A nanobody against a Myxococcota cytochrome c domain-containing protein

The starting design is a nanobody that sits against a cytochrome c domain-containing protein from Myxococcota, using its three binding loops (CDR1, CDR2 and CDR3) and part of its framework. It covers an acidic, partly helical stretch of the target and a neighbouring proline-rich loop.

The target sequence is: MPRFPLILLFSFFLGFGGCREKPWPEGPPQSQDEQLAESVWVSRCAECHGRTGRGDGPGAAALKQKPPDFSDPEWQRIEDDDAELEAVILLGGPPLGYSPEMPANPDLAKTPAVGPLLVKKIRSLERK

The starting nanobody is: QVQLQESGGGLVQPGGSLRLSCAASGRISGIYSMSWFRQAPGKEREFVATARRNGDGKFYADSVQGRFTVSRDNAKNTVYLQMNSLKPEDTAVYYCAITERLPSSTVDLYWGQGTQVTVSS

Folding the sequences together gives this model.
Amino acid sequence: MPRFPLILLFSFFLGFGGCREKPWPEGPPQSQDEQLAESVWVSRCAECHGRTGRGDGPGAAALKQKPPDFSDPEWQRIEDDDAELEAVILLGGPPLGYSPEMPANPDLAKTPAVGPLLVKKIRSLERK
Amino acid sequence: QVQLQESGGGLVQPGGSLRLSCAASGRISGIYSMSWFRQAPGKEREFVATARRNGDGKFYADSVQGRFTVSRDNAKNTVYLQMNSLKPEDTAVYYCAITERLPSSTVDLYWGQGTQVTVSS
């Protein structure tokens, strides 16, 4: 006589446990790709762009051209092509007609989720 | 497939002028920028000038600022480099480059074959 084991169906109702952590970039990174994007932003991008993207990073004073102010809504509307911004990050400024002082990051081609996440970071810095 | 053809190189005396042209042909989806780079013997390729798809986005290397002018004719998919007050250190192979947005939302970089510029007494 076969006996069926008890199969427990787990229904987890995450009801309304209060406030959630905001998703990255407004909150802390949750995924490995978000952690890498945050690390790249802090260790490479913020040196010139500033941690909040105002073009006021500690290395900006040495540049001949001030980095763009990502918080400026007009800049965000004019530079409205995410694929172009991702290409600037990967290929550097000159091939896309941006400043020669914006370096390439070709290693990010091996982590293809990071480029789009960095563009998402840039978009999140727009002043409301 | 995009094909780039540079022209206008040659031999010129110091203080002289040359105008380079680069025409893009073939199936083109959309050009973001058209650029000039150069490579002197024994040196790495270096940026010279870029014209973005709008007319306000022109950038120059420090070594050519004030002497070179980049311009583009979007109707002809052609970029120009007017080189004035040429110096022996401007001697190099000059390469045209474009960035193109593909329908897949990727961006590709294409290079021309190069044109020789020689500035010599």
């Amino acid at each position: 006589m076969p006996r069926f084991p008890l199969i427990l169906l787990f229904s987890f109702f995450l009801g309304f446990g209060g406030c959630r952590e905001k998703p990255w970039p407004e909150g802390p990174p949750q995924s490995q790709d978000e952690q890498l994007a945050e690390s790249v932003w802090v260790s490479r991008c913020a040196e010139c762009h500033g941690r909040t993207g105002r073009g006021d990073g500690p290395g900006a004073a040495a540049l001949k051209q001030k980095p763009p102010d990502f918080s400026d809504p007009e800049w965000q509307r004019i530079e409205d092509d995410d694929a172009e911004l991702e290409a600037v990050i990967l290929l550097g400024g000159p091939p896309l007609g941006y400043s020669p002082e914006m370096p390439a990051n070709p290693d990010l081609a091996k982590t293809p989720a990071v480029g789009p996440l960095l563009v998402k970071k840039i978009r999140s810095l727009e002043r409301k | 497939q995009v094909q780039l053809q540079e022209s206008g190189g040659g031999l010129v005396q110091p203080g002289g002028s040359l105008r380079l042209s680069c025409a893009a042909s073939g199936r083109i989806s959309g050009i973001y920028s058209m650029s000039w780079f150069r490579q002197a013997p024994g040196k790495e390729r270096e940026f010279v000038a870029t014209a973005r798809r709008n007319g306000d986005g022109k950038f120059y290397a420090d070594s050519v600022q004030g002497r070179f002018t980049v311009s583009r004719d979007n109707a002809k998919n052609t970029v120009y480099l007017q080189m004035n007050s040429l110096k022996p250190e401007d001697t190099a192979v000059y390469y045209c480059a474009i960035t193109e947005r593909l329908p897949s939302s990727t961006v590709d970089l294409y290079w021309g074959q190069g044109t020789q510029v020689t500035v010599s007494s």

Residues are numbered sequentially along each chain, without an antibody numbering scheme. The binder's Arg52, Arg53 and Arg101 form salt bridges with a patch made of the target's Glu79, Asp81 and Glu84. Nearby, binder Ser33, Thr50 and Thr99 hydrogen-bond to the target backbone at Pro94 and Pro95.

All structures and binding effects here are computed, and would need experiments to confirm them. Each trial is compared with the reference, meaning the best design so far.

What does Arg101Val do in the binder's CDR3? The variant is predicted to bind worse. Arginine forms a salt bridge with target Asp81, which a short, uncharged valine cannot do, and no reliable pose emerges. The missing charge is a likely cause.

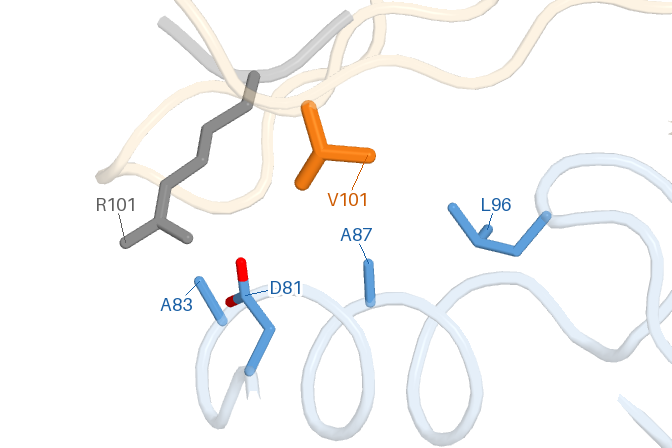
Arg101Val, with the old side chain in gray, the new one in orange, and target residues including Asp81 and Ala83 in blue. Each close-up shows one of several predicted models, with close polar atoms joined by dashes; the discussion ignores those that don't recur across predictions.

How does Thr99Ile, also in CDR3, fare? Predicted binding is about the same, so the reference stays. Threonine hydrogen-bonds to the backbone of target Pro95 and rests against Pro95 and Leu96, whereas isoleucine meets Ala87 and Leu91 in a shifted pose. Binder Ser33 and Thr50 lose their hydrogen bonds, while Phe37, Phe47 and Thr50 gain packing, which may balance the loss.

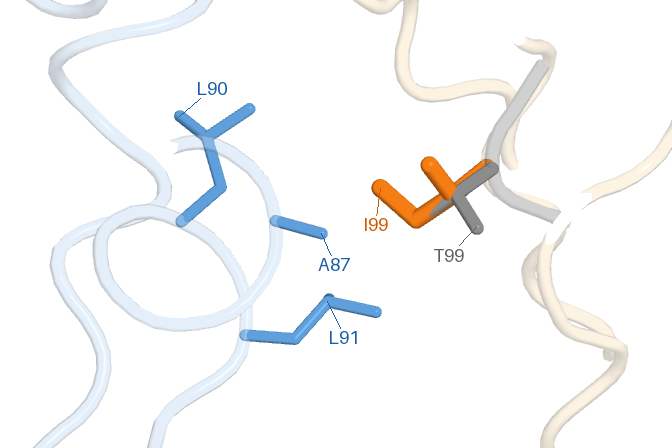
Thr99Ile near target Ala87, Leu90 and Leu91, with the old binder laid onto the new pose.

What happens with Arg52Tyr in CDR2? This design is predicted to bind worse. The arginine pairs with target Glu79 and Glu84, lies against Gly97 and Tyr98, and hydrogen-bonds to Tyr98. The variant cannot be placed with confidence, probably because a neutral ring is a poor substitute for a positive charge among acids.

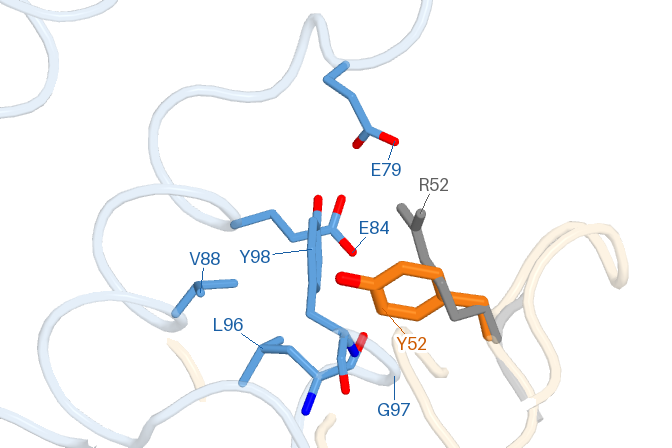
Arg52Tyr overlaid on the earlier pose, near target Glu79, Glu84 and Tyr98.

What about Arg101Lys in CDR3? It leaves predicted binding essentially unchanged and is not adopted. Lysine keeps the salt bridge to target Asp81. Set beside the valine result, this suggests that a positive charge on a long side chain matters more than arginine's particular shape.

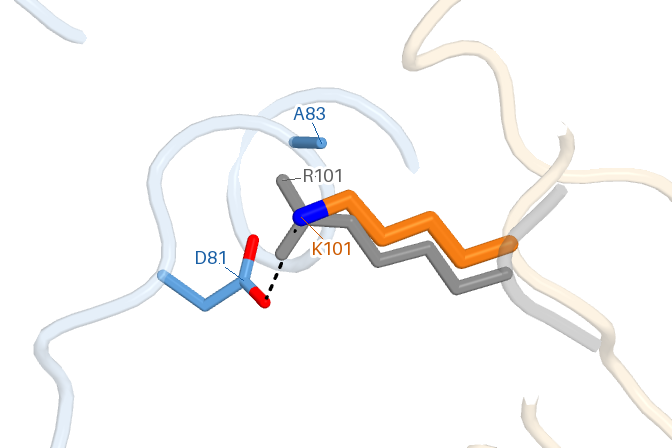
Arg101Lys beside target Asp81 and Ala83.

How does CDR3 respond to Thr99Met? The prediction is for worse binding. Methionine lacks the hydroxyl that bonds to the target's Pro95 backbone, and its pose is uncertain. Isoleucine lacks that hydroxyl too, so shape may be the difference: threonine and isoleucine both branch next to the backbone, while methionine is long and unbranched.

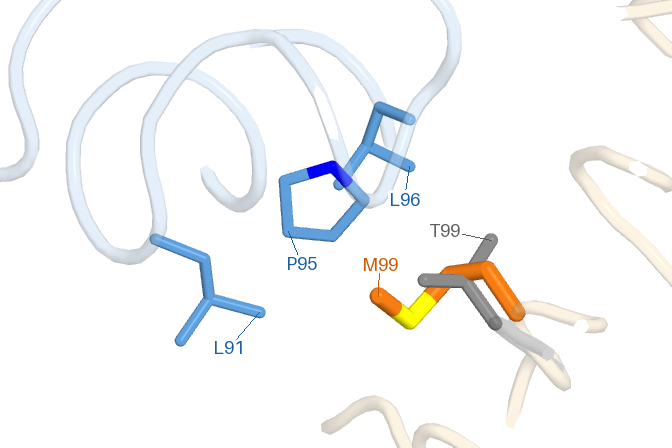
Thr99Met with target Leu91, Pro95 and Leu96.

And Arg101Gly, in the same loop? Binding is predicted to be worse. Glycine has no side chain to reach target Asp81, and the model finds no convincing placement. Lost charge again seems responsible, although glycine may also loosen the loop.

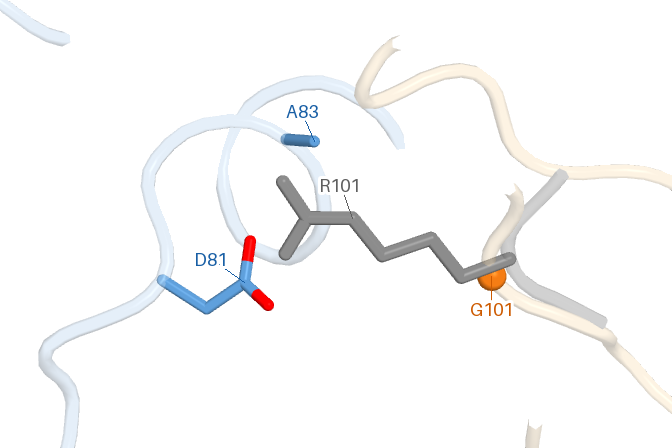
Arg101Gly overlaid on the earlier pose, with target Asp81 and Ala83.

What comes of Tyr32Trp in CDR1? The nanobody is predicted to bind worse. Tyrosine hydrogen-bonds to target Asp81 and nestles against Asp81, Glu84 and Leu96. Tryptophan yields no dependable pose, perhaps because its larger ring cannot reproduce that fit.

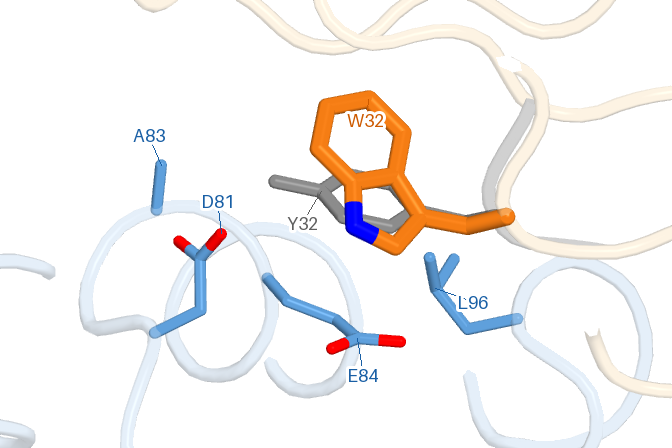
Tyr32Trp overlaid on the earlier pose, among target Asp81, Glu84 and Leu96.

Where does Thr50Ile in CDR2 lead? It leads to worse predicted binding. Threonine hydrogen-bonds to the backbone of target Pro94 and touches Gly97, while the variant's position is unresolved. Isoleucine puts hydrocarbon where the hydroxyl was, which plausibly suits a polar backbone less well.

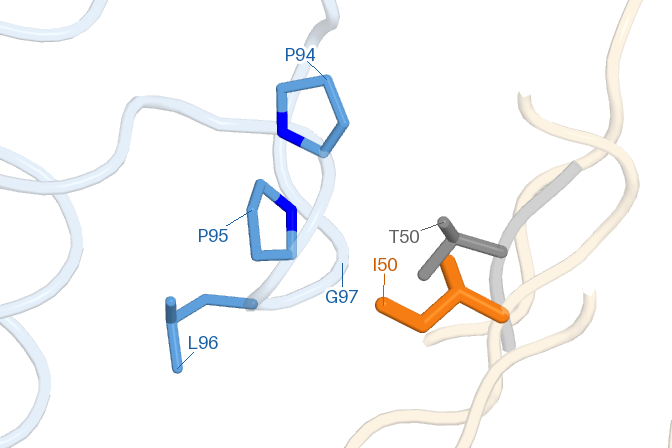
Thr50Ile beside target Pro94, Pro95, Leu96 and Gly97.

What is the effect of Thr99Leu in CDR3? This variant is predicted to bind worse. Leucine cannot make threonine's hydrogen bond to target Pro95, and no trustworthy pose shows any replacement contacts. It matches isoleucine in size but branches farther out, supporting the idea that this position prefers a branch next to the backbone.

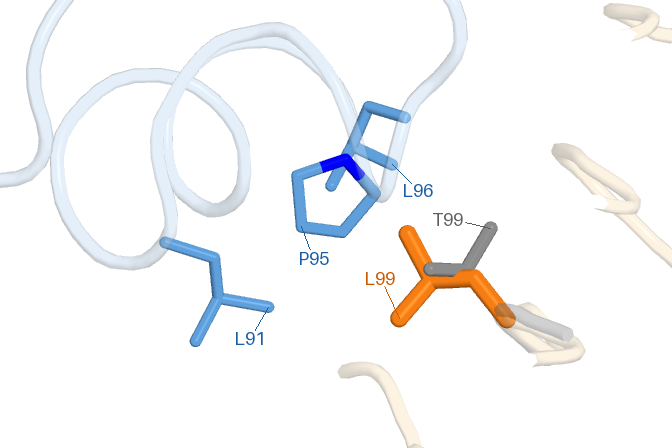
Thr99Leu overlaid on the earlier pose, near target Leu91, Pro95 and Leu96.

How does Tyr32Thr in CDR1 turn out? Predicted binding worsens. Threonine keeps a hydroxyl, but is probably too short to reach target Asp81 or cover Glu84 and Leu96 as tyrosine does. The pose is too uncertain to confirm this.

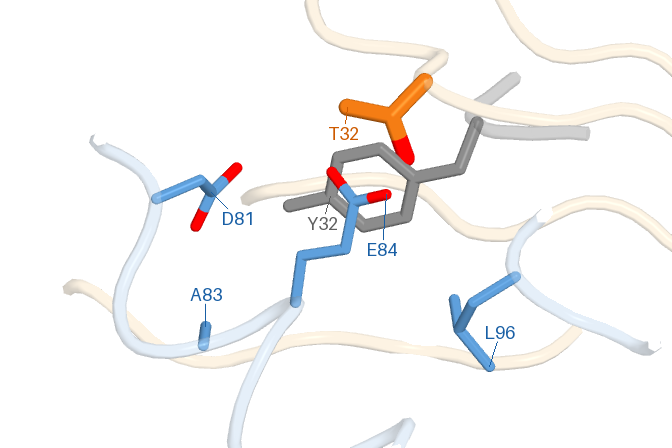
Tyr32Thr with target Asp81, Ala83, Glu84 and Leu96.

What follows from Ser35Leu in CDR1? The edited nanobody is predicted to bind worse. Serine only grazes target Pro94 and Pro95, and the variant has no reliable placement, so the contacts explain little. There may simply be no room for leucine.

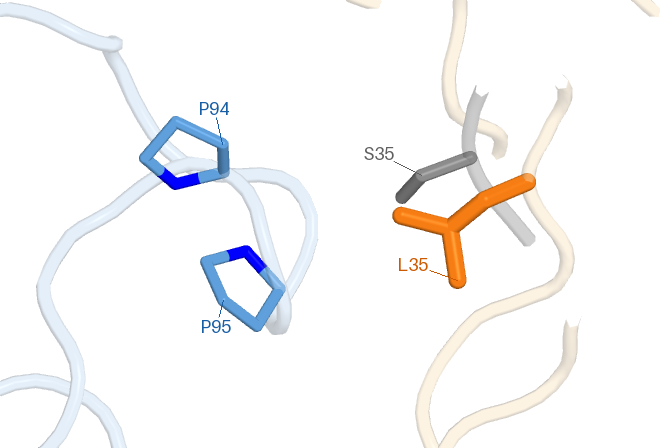
Ser35Leu next to target Pro94 and Pro95.

How does Val107His in CDR3 compare? It is predicted to bind worse. Valine rests on Ala87 in the target's helix, whereas histidine leaves the pose in doubt. A polar ring may be a poor partner for that nonpolar spot.

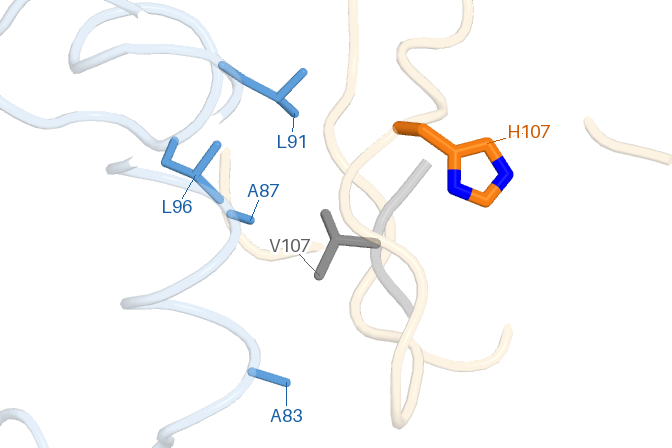
Val107His overlaid on the earlier pose, near target Ala83, Ala87 and Leu91.

What about Val107Phe at the same position? This design is predicted to bind better and becomes the reference. Where valine meets only target Ala87, phenylalanine lies along the helix against Ala83, Glu86, Ala87 and Leu91. Given the histidine result, a large hydrophobic surface seems to be what helps.

The surrounding interface adjusts too. Binder Ser35 gains a hydrogen bond to the target's Pro95 backbone, and binder Phe37 meets target Pro94. Binder Tyr32 gives up target Asp81 and Leu96 and now touches Ala83.

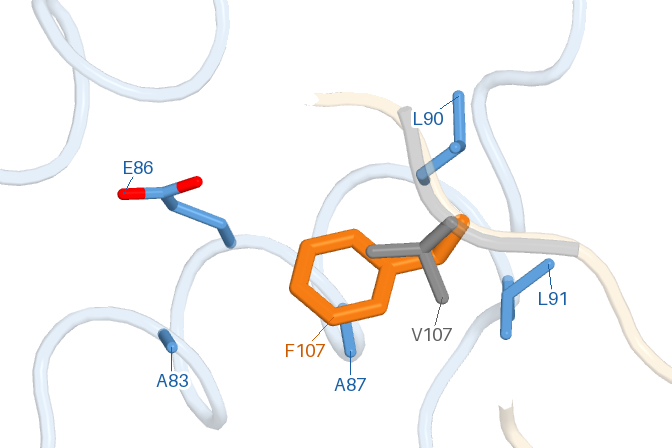
Val107Phe with target Ala83, Glu86, Ala87 and Leu91, the old binder laid onto the new pose.

With Phe107 in place, what does Ser33Arg do in CDR1? The variant is predicted to bind far worse. Serine hydrogen-bonds to the backbone of target Pro95, and with arginine no credible pose is found. Such a long side chain probably crowds this close approach, however acidic the target is nearby.

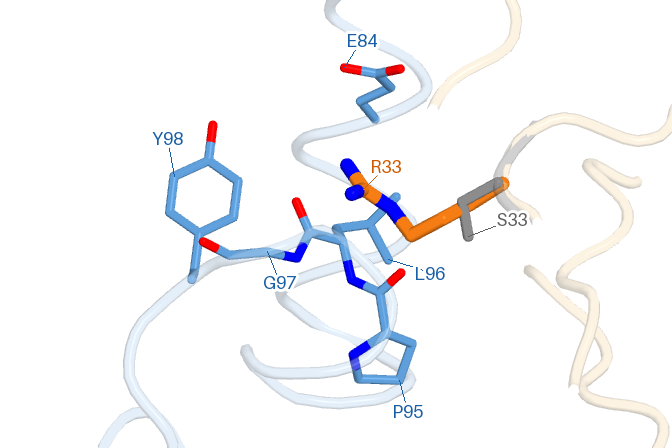
Ser33Arg overlaid on the earlier pose, near target Glu84, Pro95 and Leu96.

How does Arg101Leu in CDR3 fare? Predicted binding is far worse. In the current reference, the arginine pairs with target Glu86 instead of Asp81. Leucine can form neither salt bridge and gives no dependable pose, again pointing to a need for positive charge here.

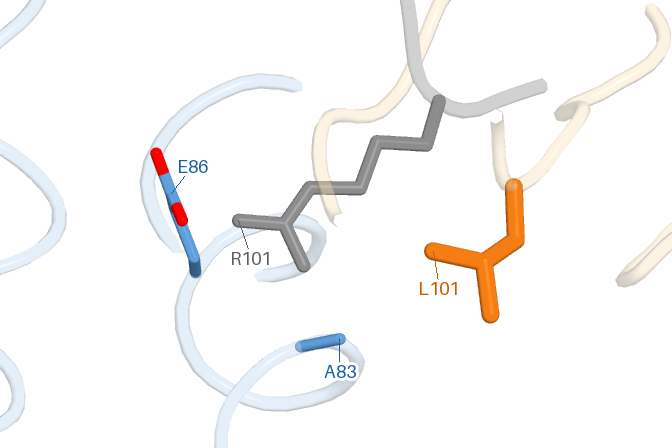
Arg101Leu beside target Ala83 and Glu86.

What happens with Gly57Arg in CDR2? The nanobody is predicted to bind far better, and the edit joins Phe107 in the reference. Glycine has no consistent contact, but arginine forms a salt bridge with target Glu79 and a hydrogen bond to the Ile78 backbone. Meanwhile, binder Arg52 trades packing against target Tyr98 for Leu96, and binder Thr106 leaves target Pro112. The gain likely comes from putting an unused position to work on the acidic patch.

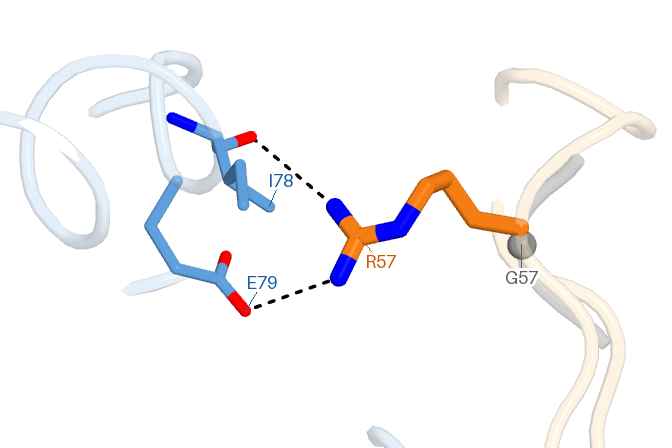
Gly57Arg with target Ile78 and Glu79.

What does Tyr32Leu in CDR1 change on this reference? Predicted binding stays about level, so tyrosine is kept. Both side chains lean on target Ala83, suggesting that the ring is dispensable in this pose. Binder Arg101 also swaps its salt bridge with target Glu86 for packing on Ala83, so that particular pairing may not be its whole contribution.

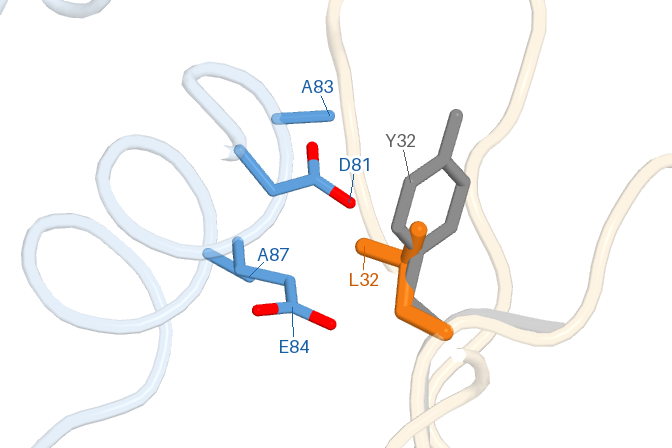
Tyr32Leu among target Asp81, Ala83, Glu84 and Ala87.

How does the design respond to Arg52Gly in CDR2? It is predicted to bind far worse. Arginine bridges target Glu79 and Glu84 and hydrogen-bonds to the Leu96 backbone, while glycine merely brushes Leu96 and Gly97. The pose shifts, and although some new packing appears, binder Ser35 loses its bond to target Pro95 and binder Phe37 leaves Pro94. Arg52 therefore seems to anchor the wider interface.

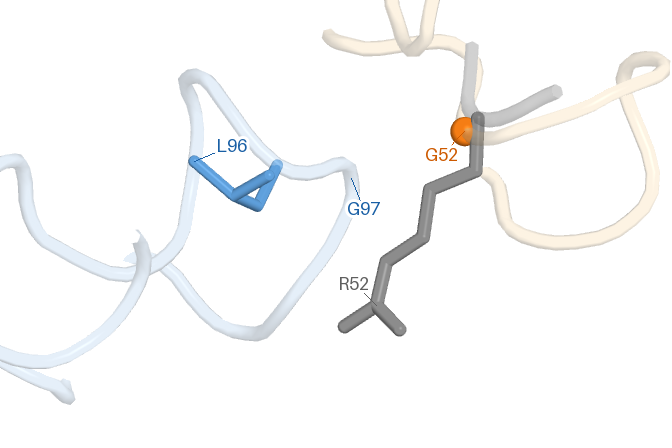
Arg52Gly near target Leu96 and Gly97, with the old binder laid onto the new pose.

The best design overall carries Val107Phe and Gly57Arg. It is predicted to bind far better than the start, with a confidently modelled interface.

Its sequence is: QVQLQESGGGLVQPGGSLRLSCAASGRISGIYSMSWFRQAPGKEREFVATARRNGDRKFYADSVQGRFTVSRDNAKNTVYLQMNSLKPEDTAVYYCAITERLPSSTFDLYWGQGTQVTVSS

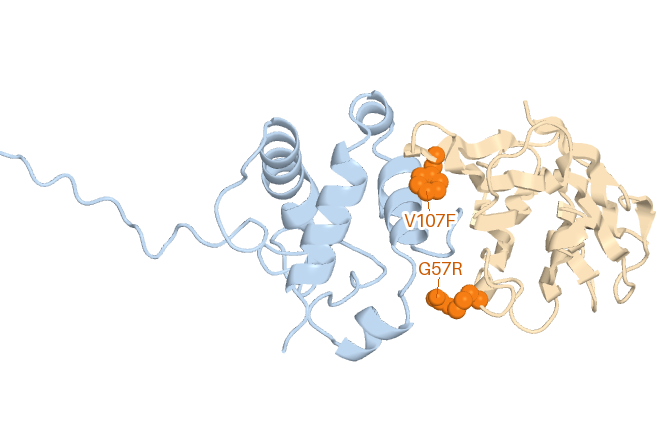
The final complex, with the target in pale blue, the binder in pale orange, and the Arg57 and Phe107 side chains as orange spheres.

Against this target, the predictions favor long, positive side chains facing the acids: binder Arg52 at target Glu79 and Glu84, Arg57 at Glu79, and Arg101 near Glu86, with lysine an equal at 101 in the starting design. They also favor a large hydrophobic ring at binder position 107, lying along the target's helix.

Opposite the target's proline-rich loop, they favor the binder's small hydrogen-bonding Ser33, Ser35 and Thr50, with threonine or isoleucine at 99. Position 32 accepts tyrosine or leucine in the final pose, though tryptophan and threonine fare worse in the starting one. The edits to avoid are those that add bulk at 33, 35 or 50, remove the charge at 52 or 101, or put histidine at 107.